Engineer: The target is a MOSC domain-containing protein from Sphingomonadales, possibly a single domain of it: MEATVIALASDAIHRVSKIRRDSLRLIAGLGVEADAHAGLTMQHRSRWVKQRTVPNLRQVHLIHGELFEDLAGKGFDVAPAVMGENVTTRGIDLLNLSQGARLRLGGALIEITGLRNPCFKLNQIAPGLMEAVLEKGPGKTLNRKAGIMAIVIESGEVAVGDSITLESTPAIRVPLKPV

The starting binder is an antibody Fv: VH: QVQLTESGPGLVAPSQSLSITCTVSGFSLTKWQVHWVRQPPGKGLEWLVVILADGSTTYNSALKSRLSISKDNSKSQVFLKMNSLQTDDTAMYYCARLSPDRYWGQGTTLTVSS VL: DIELTQSPATLSVTPGDSVSLSCRASQSVNILLHWYQQKSHESPRLLIKYATERVSGIPSRFSGSGSGTDFTLSINSVETEDFGMYFCQQSFIQPVTFGGGTKLEIK

Backbone model:
């Protein structure tokens, strides 16, 4: 199966789920046009750090659509855009991409920055959902399964059904970490 | 093509037990849940039970003492059993996959009558 | 368990009328609310999933709105084939529950 975009979503307001769209405009350096999370910078929200501005490494959120089938088997009814992702994919192993890998999504180019760190608001979608996308690994490690984050390198339009191609990846793979 | 097909006895006497089978195709029971839902004639839909991919189950609490569900992953079959049937158990019985997409079988009619 | 209350129980209309059917949940179900049509002797037919998303093949005269506890199915310009029962269903938490239904009938 070739890698494809199976769903797209954006929302002008900050909320857990997003509104499904037939297409999105990605803007280099900013993210998804008219999305509440678009911007060059973002606020650090840790209670141990006073409010400060950092580069926005979370311009585009992607989830592999195969996750929803796994969640359905565990009794969770979750569909594309419900967990707040902008792009839902099929046929590409997003969680195993290297930090710094670049994907072509239709007319746009993005660069992978890290893992989406699941938050408590996922449990507003369904009780226990945050825990279902945070699996314990060996020792104290956590396997974060709620997708990946990226920045926009080249502006362009993305439509449902567009191909996804891995255009470049670092010579030495860098495993994804929460960003 | 996702498909669910129910088969059952059709007519059963009161106090007997129901056993109906849902045969699925187009998906694996090791990855997907299956629900049972019934509908008495002229009435609404009543959810009965779900069996999850790992085999864990949740039952309708009002019917829990009379219901059991099991499956055979290799045969792609889900089995519903209901004990101590009464005439008000007369209904159409559906199996369904209810997330993320919704697929319903055509249903099988159970009549509980002497 | 989450109780879904549908109103009205019966809605009598003339073809060409526009109608709204209500479904109210006893607690928030976010957008995990779905609408079915059921005609006599048929399996339920999914119309709207996740509150607002019309299923492929469903006529555009059907639309859904709402979130949280209050949901609406709208039918613009009812056609003769639309008469039948309409159910809402929540998938927010097990057990899955259904509303009691609204009967759409010809006046």
């Amino acid at each position: 199966m070739e890698a494809t975009v199976i769903a797209l979503a954006s929302d002008a307001i900050h909320r857990v789920s997003k509104i499904r769209r037939d297409s999105l405009r990605l803007i280099a350096g900013l993210g998804v046009e008219a999305d509440a999370h678009a911007g060059l910078t973002m606020q650090h929200r840790s209670r141990w750090v006073k409010q400060r501005t950092v580069p926005n490494l979370r311009q585009v959120h992607l989830i592999h659509g195969e996750l929803f089938e796994d969640l359905a088997g565990k009794g969770f009814d979750v569909a594309p855009a419900v967990m707040g992702e902008n792009v839902t994919t099929r046929g590409i192993d997003l969680l195993n991409l290297s930090q710094g890998a670049r994907l072509r999504l239709g007319g746009a180019l993005i660069e992978i920055t890290g893992l989406r760190n699941p938050c408590f608001k996922l449990n507003q979608i369904a009780p226990g959902l945050m825990e279902a996308v945070l699996e314990k690994g060996p020792g104290k490690t956590l396997n974060r399964k709620a997708g990946i984050m990226a920045i926009v390198i080249e502006s362009g339009e993305v439509a449902v059904g567009d191909s996804i191609t891995l255009e470049s990846t670092p010579a030495i793979r860098v495993p994804l970490k929460p960003v | 093509q996702v498909q669910l097909t129910e088969s059952g006895p059709g007519l059963v006497a009161p106090s007997q037990s129901l056993s109906i089978t849902c045969t699925v195709s187009g998906f694996s029971l090791t990855k997907w849940q299956v629900h049972w839902v019934r509908q008495p004639p002229g009435k609404g839909l009543e959810w009965l039970v779900v069996i999850l991919a790992d085999g864990s189950t949740t039952y309708n609490s009002a019917l829990k003492s009379r219901l059991s569900i099991s499956k055979d992953n290799s045969k792609s079959q889900v089995f519903l059993k209901m004990n101590s049937l009464q005439t008000d158990d007369t209904a159409m019985y559906y199996c369904a996959r209810l997330s993320p997409d919704r697929y319903w079988g055509q249903g099988t009619t159970l009549t509980v009558s002497s | 368990d989450i109780e879904l209350t549908q109103s009205p129980a019966t809605l009598s209309v003339t073809p060409g009328d526009s109608v709204s059917l209500s479904c109210r949940a006893s607690q928030s179900v976010n957008i995990l609310l779905h609408w079915y049509q059921q005609k006599s002797h048929e399996s339920p037919r999914l119309l709207i999933k996740y509150a607002t998303e019309r299923v492929s093949g469903i006529p555009s005269r059907f639309s859904g709105s709402g979130s949280g506890t209050d949901f609406t199915l709208s039918i613009n310009s009812v056609e003769t084939e639309d008469f039948g029962m309409y159910f809402c269903q929540q998938s927010f938490i097990q057990p899955v529950t259904f509303g009691g239904g609204t009967k759409l009938e010809i006046k």

Where do they meet?

Analyst: Around target D77. Numbering sequentially along the heavy chain (HC) and light chain (LC), that aspartate forms a salt bridge with HC R102 and hydrogen bonds with LC H34, Y50 and S91. HC W32, L52 and A53 cover the target's E69 to G75 stretch, LC F92 lies against target I125, A126 and P127, and LC E53 pairs with target R20. All structures and outcomes here are computed, and none is measured.

Engineer: The first variant changes HC R to N at position 102 and LC F to H at position 92, the residues meeting target D77 and I125 to P127. I need predicted binding at least as good as the start. Does it clear that bar?

Analyst: No, it is predicted to fall far short. No reliable bound arrangement emerges. Losing a charge pair and making a nonpolar contact more polar could each hurt, but their effects can't be separated.

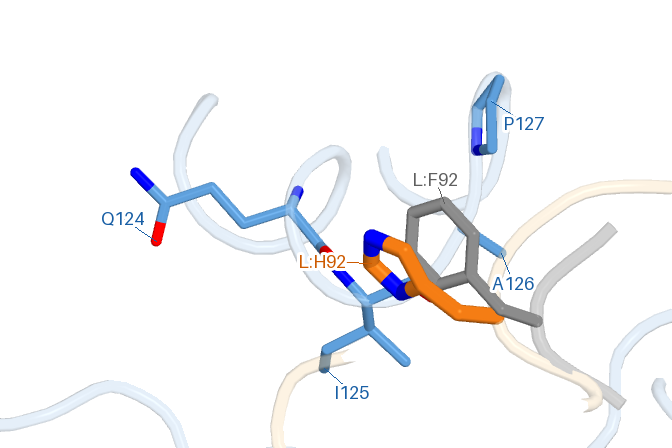
LC F to H at position 92 beside target Q124 to P127, with the old side chain gray, the new one orange and target residues blue. Here and below, any dashes link polar atoms that lie close in one sampled model; only those that persist from model to model count as bonds in the text.

Engineer: Does LC Q to P at position 94 leave predicted binding intact? The glutamine only grazes target G75.

Analyst: Yes, essentially untouched. The proline makes no lasting contact, and the glutamine probably contributes little. We keep the starting design.

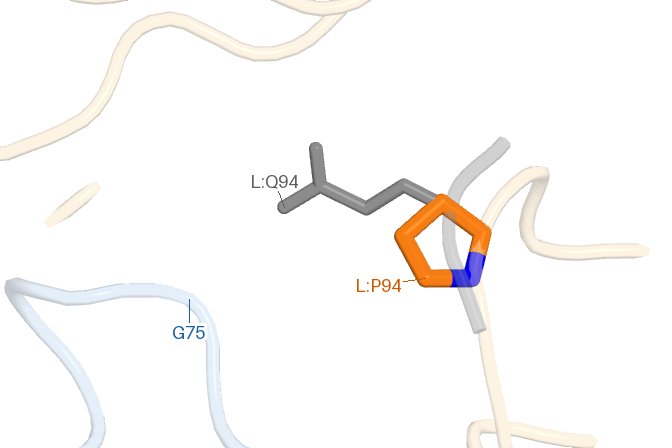
LC Q to P at position 94, with target G75.

Engineer: Explain what HC P to I at position 100 does. This CDR-H3 proline brushes target A72, D77 and V78.

Analyst: It enhances predicted binding, making this the best design so far. The isoleucine rests against target F68, and its backbone hydrogen-bonds to target D77. Unlike proline, isoleucine has a backbone NH to donate, so both that bond and the nonpolar contact may help.

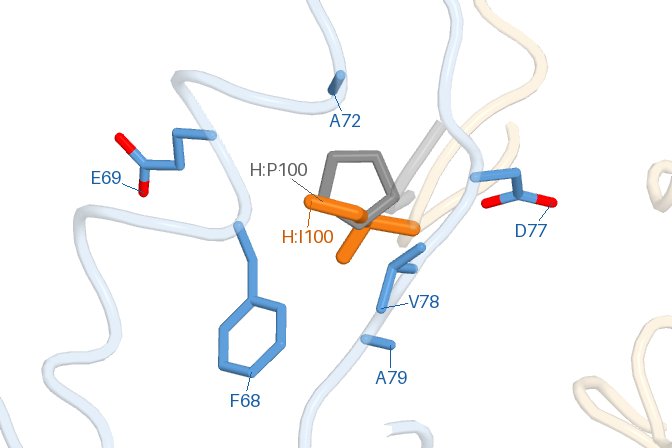
HC P to I at position 100, with target F68, A72, D77 and V78.

Engineer: Building on that, does LC I to D at position 31 strengthen the modelled hold? The isoleucine lightly touches target S17 and V82.

Analyst: No, predicted binding gets weaker, so we drop it. The aspartate finds no steady partner, while HC L52 loses target G75 and LC F92 loses target A126. A charge probably suits the neighborhood of a valine poorly.

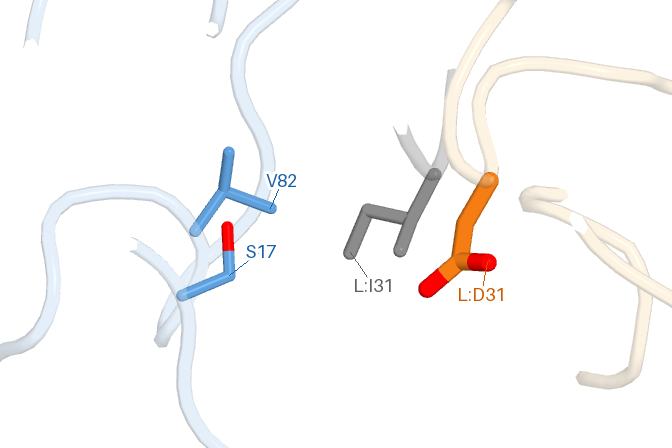
LC I to D at position 31, with target S17 and V82.

Engineer: Take LC Y to V at position 50 with LC F to Y at position 92. Y50 hydrogen-bonds to target D77 and contacts A79, while F92 now spans target Q124 to P127. Does this measure up to the best design so far?

Analyst: No, it falls well short in the prediction. LC Y92 keeps target I125 to P127, but LC V50 loses D77 and hardly reaches A79. I suspect the missing ring and hydroxyl at position 50, though neither change is seen alone.

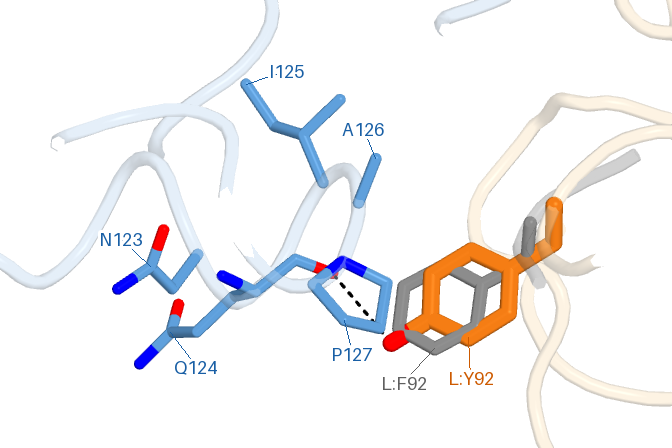
LC F to Y at position 92, with target N123 to P127.

Engineer: Does predicted binding survive HC S to N at position 99 with LC I to K at position 31? The serine sits against target D77, and the isoleucine skims target S17 and V82.

Analyst: It is impaired. HC N99 trades D77 for contact with target A72 and a hydrogen bond to the F76 backbone. LC K31, like the aspartate, has no steady contact. That fits a dislike of charge there, but either change could be responsible.

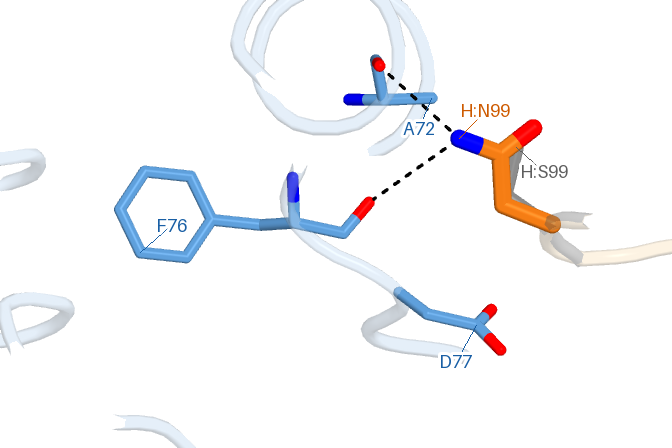
HC S to N at position 99, with target A72, F76 and D77.

Engineer: Explain the effect of HC S to T at position 99 with LC N to L at position 30. The serine contacts target D77, and the asparagine now just brushes target S17, Q124 and I125.

Analyst: Predicted binding is badly impaired. HC T99 still meets D77 and LC L30 leans on I125, while LC H34 loses its hydrogen bond to D77. The aspartate's surroundings may be disturbed, but the contacts don't explain so large a drop.

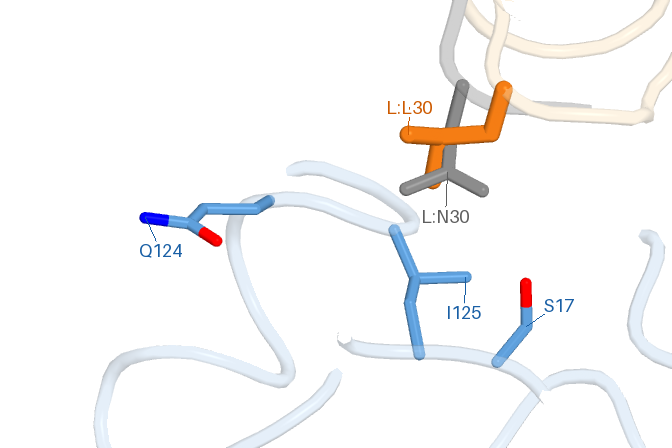
LC N to L at position 30, with target S17, Q124 and I125.

Engineer: Does LC E to F at position 53, replacing the salt bridge partner of target R20, tighten the modelled grip?

Analyst: No, predicted binding stays roughly where it was, and we keep the glutamate. The ring lies against R20, and contact with arginine's flat group or carbon chain may make up for the charge pair.

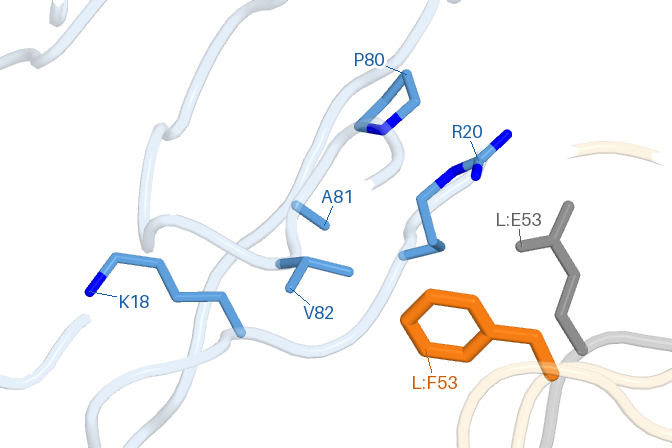
LC E to F at position 53, with target K18, R20 and V82.

Engineer: Next is HC K to V at position 31 with LC N to Y at position 30. The lysine grazes target E69 and G73, and the asparagine grazes target S17, Q124 and I125. Is this at least as good as the best design so far?

Analyst: Yes, it is predicted to match it, without replacing it. HC V31 contacts target E69 and bonds backbone to backbone with G73. LC Y30 hydrogen-bonds to target S17 and touches I125. However, HC L52 loses target K74 and G75, so gains and losses may cancel.

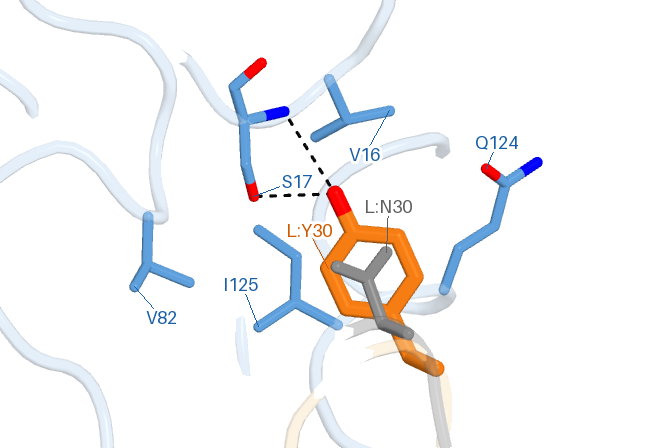
LC N to Y at position 30, with target S17, Q124 and I125.

Engineer: LC H34 hydrogen-bonds to target D77. Does H to R at position 34 leave predicted binding intact?

Analyst: Yes, essentially unchanged, so the histidine stays. The arginine forms a salt bridge with D77. That aspartate already pairs with HC R102, so another positive charge may add little.

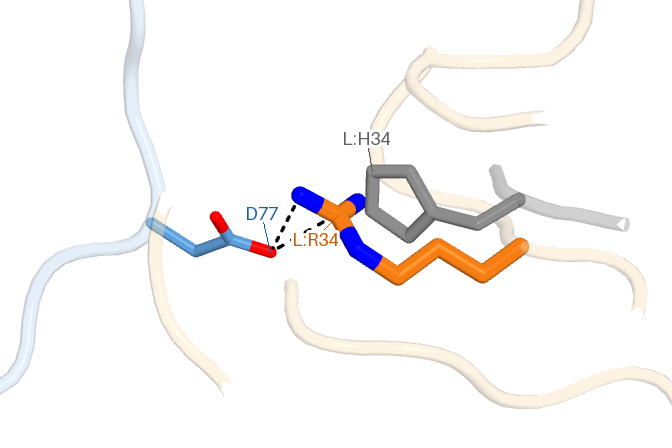
LC H to R at position 34, with target D77.

Engineer: Explain what HC S to Y at position 99 does, again replacing the serine against target D77.

Analyst: It leaves predicted binding about the same and isn't kept. The tyrosine reaches target A72, G75 and D77, and HC I100 gains target E69 and A72. LC H34 loses its bond to D77, perhaps offsetting those gains. Losing that bond evidently need not be ruinous.

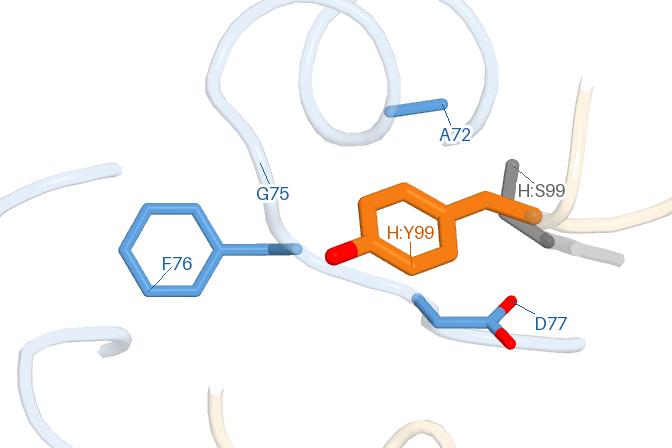
HC S to Y at position 99, with target A72, G75, F76 and D77.

Engineer: Do HC K to A at position 31 and LC Y to L at position 50 strengthen the modelled hold? The lysine skims target E69 and G73, while the tyrosine bonds to target D77 and contacts A79.

Analyst: No, predicted binding gets much weaker, with no trustworthy placement on the target. Both variants lacking LC Y50 fare badly, whereas a variant lacking HC K31 holds up. That points toward the tyrosine without isolating it.

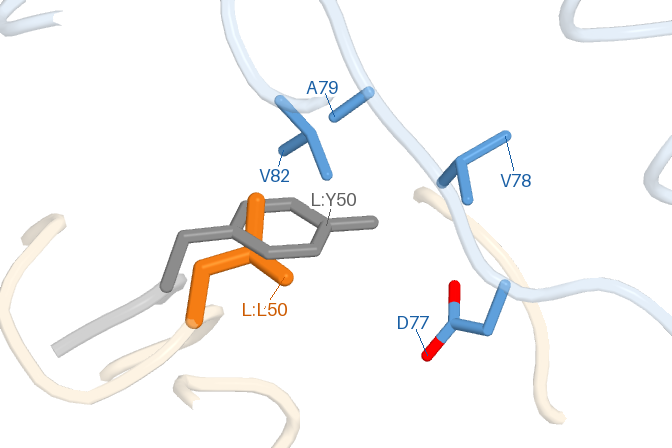
LC Y to L at position 50, with target D77, V78, A79 and V82.

Engineer: Consider LC I to V at position 31 with LC V to L at position 96. I31 brushes target S17 and V82, and V96 has no steady target contact. Does this reach the standard of the best design so far?

Analyst: Yes, and it is predicted to surpass it, so both changes carry forward. LC V31 settles against target V82, while LC L96 still has no steady contact. HC Q33 gains a hydrogen bond to the target F76 backbone, and LC Y50 gains target V78. The binder may seat more snugly, but neither change can claim the credit alone.

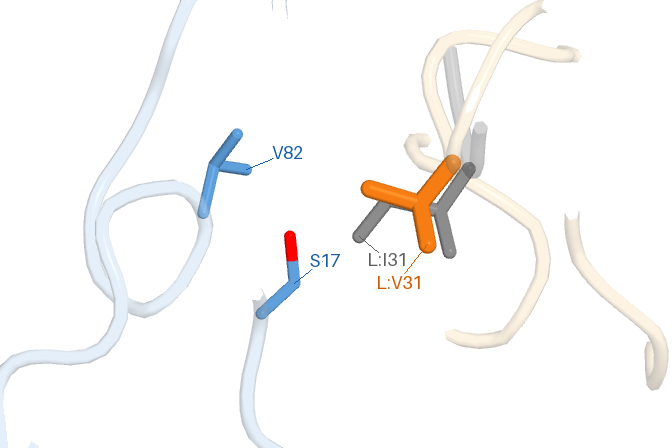
LC I to V at position 31, with target S17 and V82.

Engineer: On that design, does HC K to R at position 31 preserve predicted binding? The lysine lightly touches target E69, A72 and G73.

Analyst: Yes, with essentially no difference, so the lysine stays. The arginine forms salt bridges with target E69 and D70. If these are exposed, competition from water could explain the lack of gain.

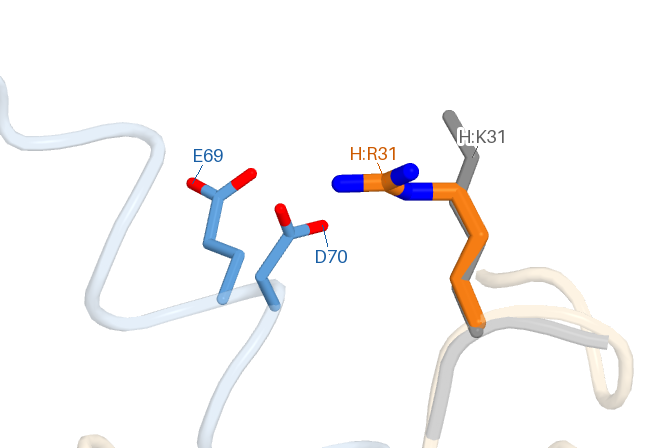
HC K to R at position 31, with target E69 and D70.

Engineer: Which design is best overall?

Analyst: The one with HC P to I at position 100, LC I to V at position 31 and LC V to L at position 96. It is predicted to bind far better than the start, with a confidently modelled interface: VH: QVQLTESGPGLVAPSQSLSITCTVSGFSLTKWQVHWVRQPPGKGLEWLVVILADGSTTYNSALKSRLSISKDNSKSQVFLKMNSLQTDDTAMYYCARLSIDRYWGQGTTLTVSS VL: DIELTQSPATLSVTPGDSVSLSCRASQSVNVLLHWYQQKSHESPRLLIKYATERVSGIPSRFSGSGSGTDFTLSINSVETEDFGMYFCQQSFIQPLTFGGGTKLEIK

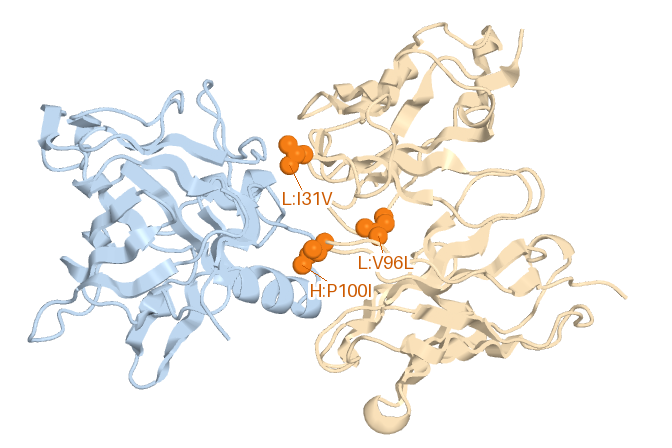
The whole final complex, with the target pale blue, the binder pale orange and side chains that differ from the start as orange spheres.

Engineer: What does this target want from a binder?

Analyst: The predictions favor surrounding target D77 with a positive charge at HC R102 and hydrogen-bond donors at LC Y50, H34 and S91 and the HC I100 backbone. Around that, they favor nonpolar contacts: HC I100 on target F68, LC V31 on target V82, and aromatic LC F92 on target Q124 to P127. HC W32, Q33, L52 and A53 hold the target's E69 to F76 stretch.

They argue against charge at LC position 31 and against giving up LC Y50 or HC R102, though only the aspartate at 31 is seen in isolation. Extra salt bridges from HC position 31 or LC position 34 bring no clear predicted gain, and LC position 53 accepts either glutamate or phenylalanine.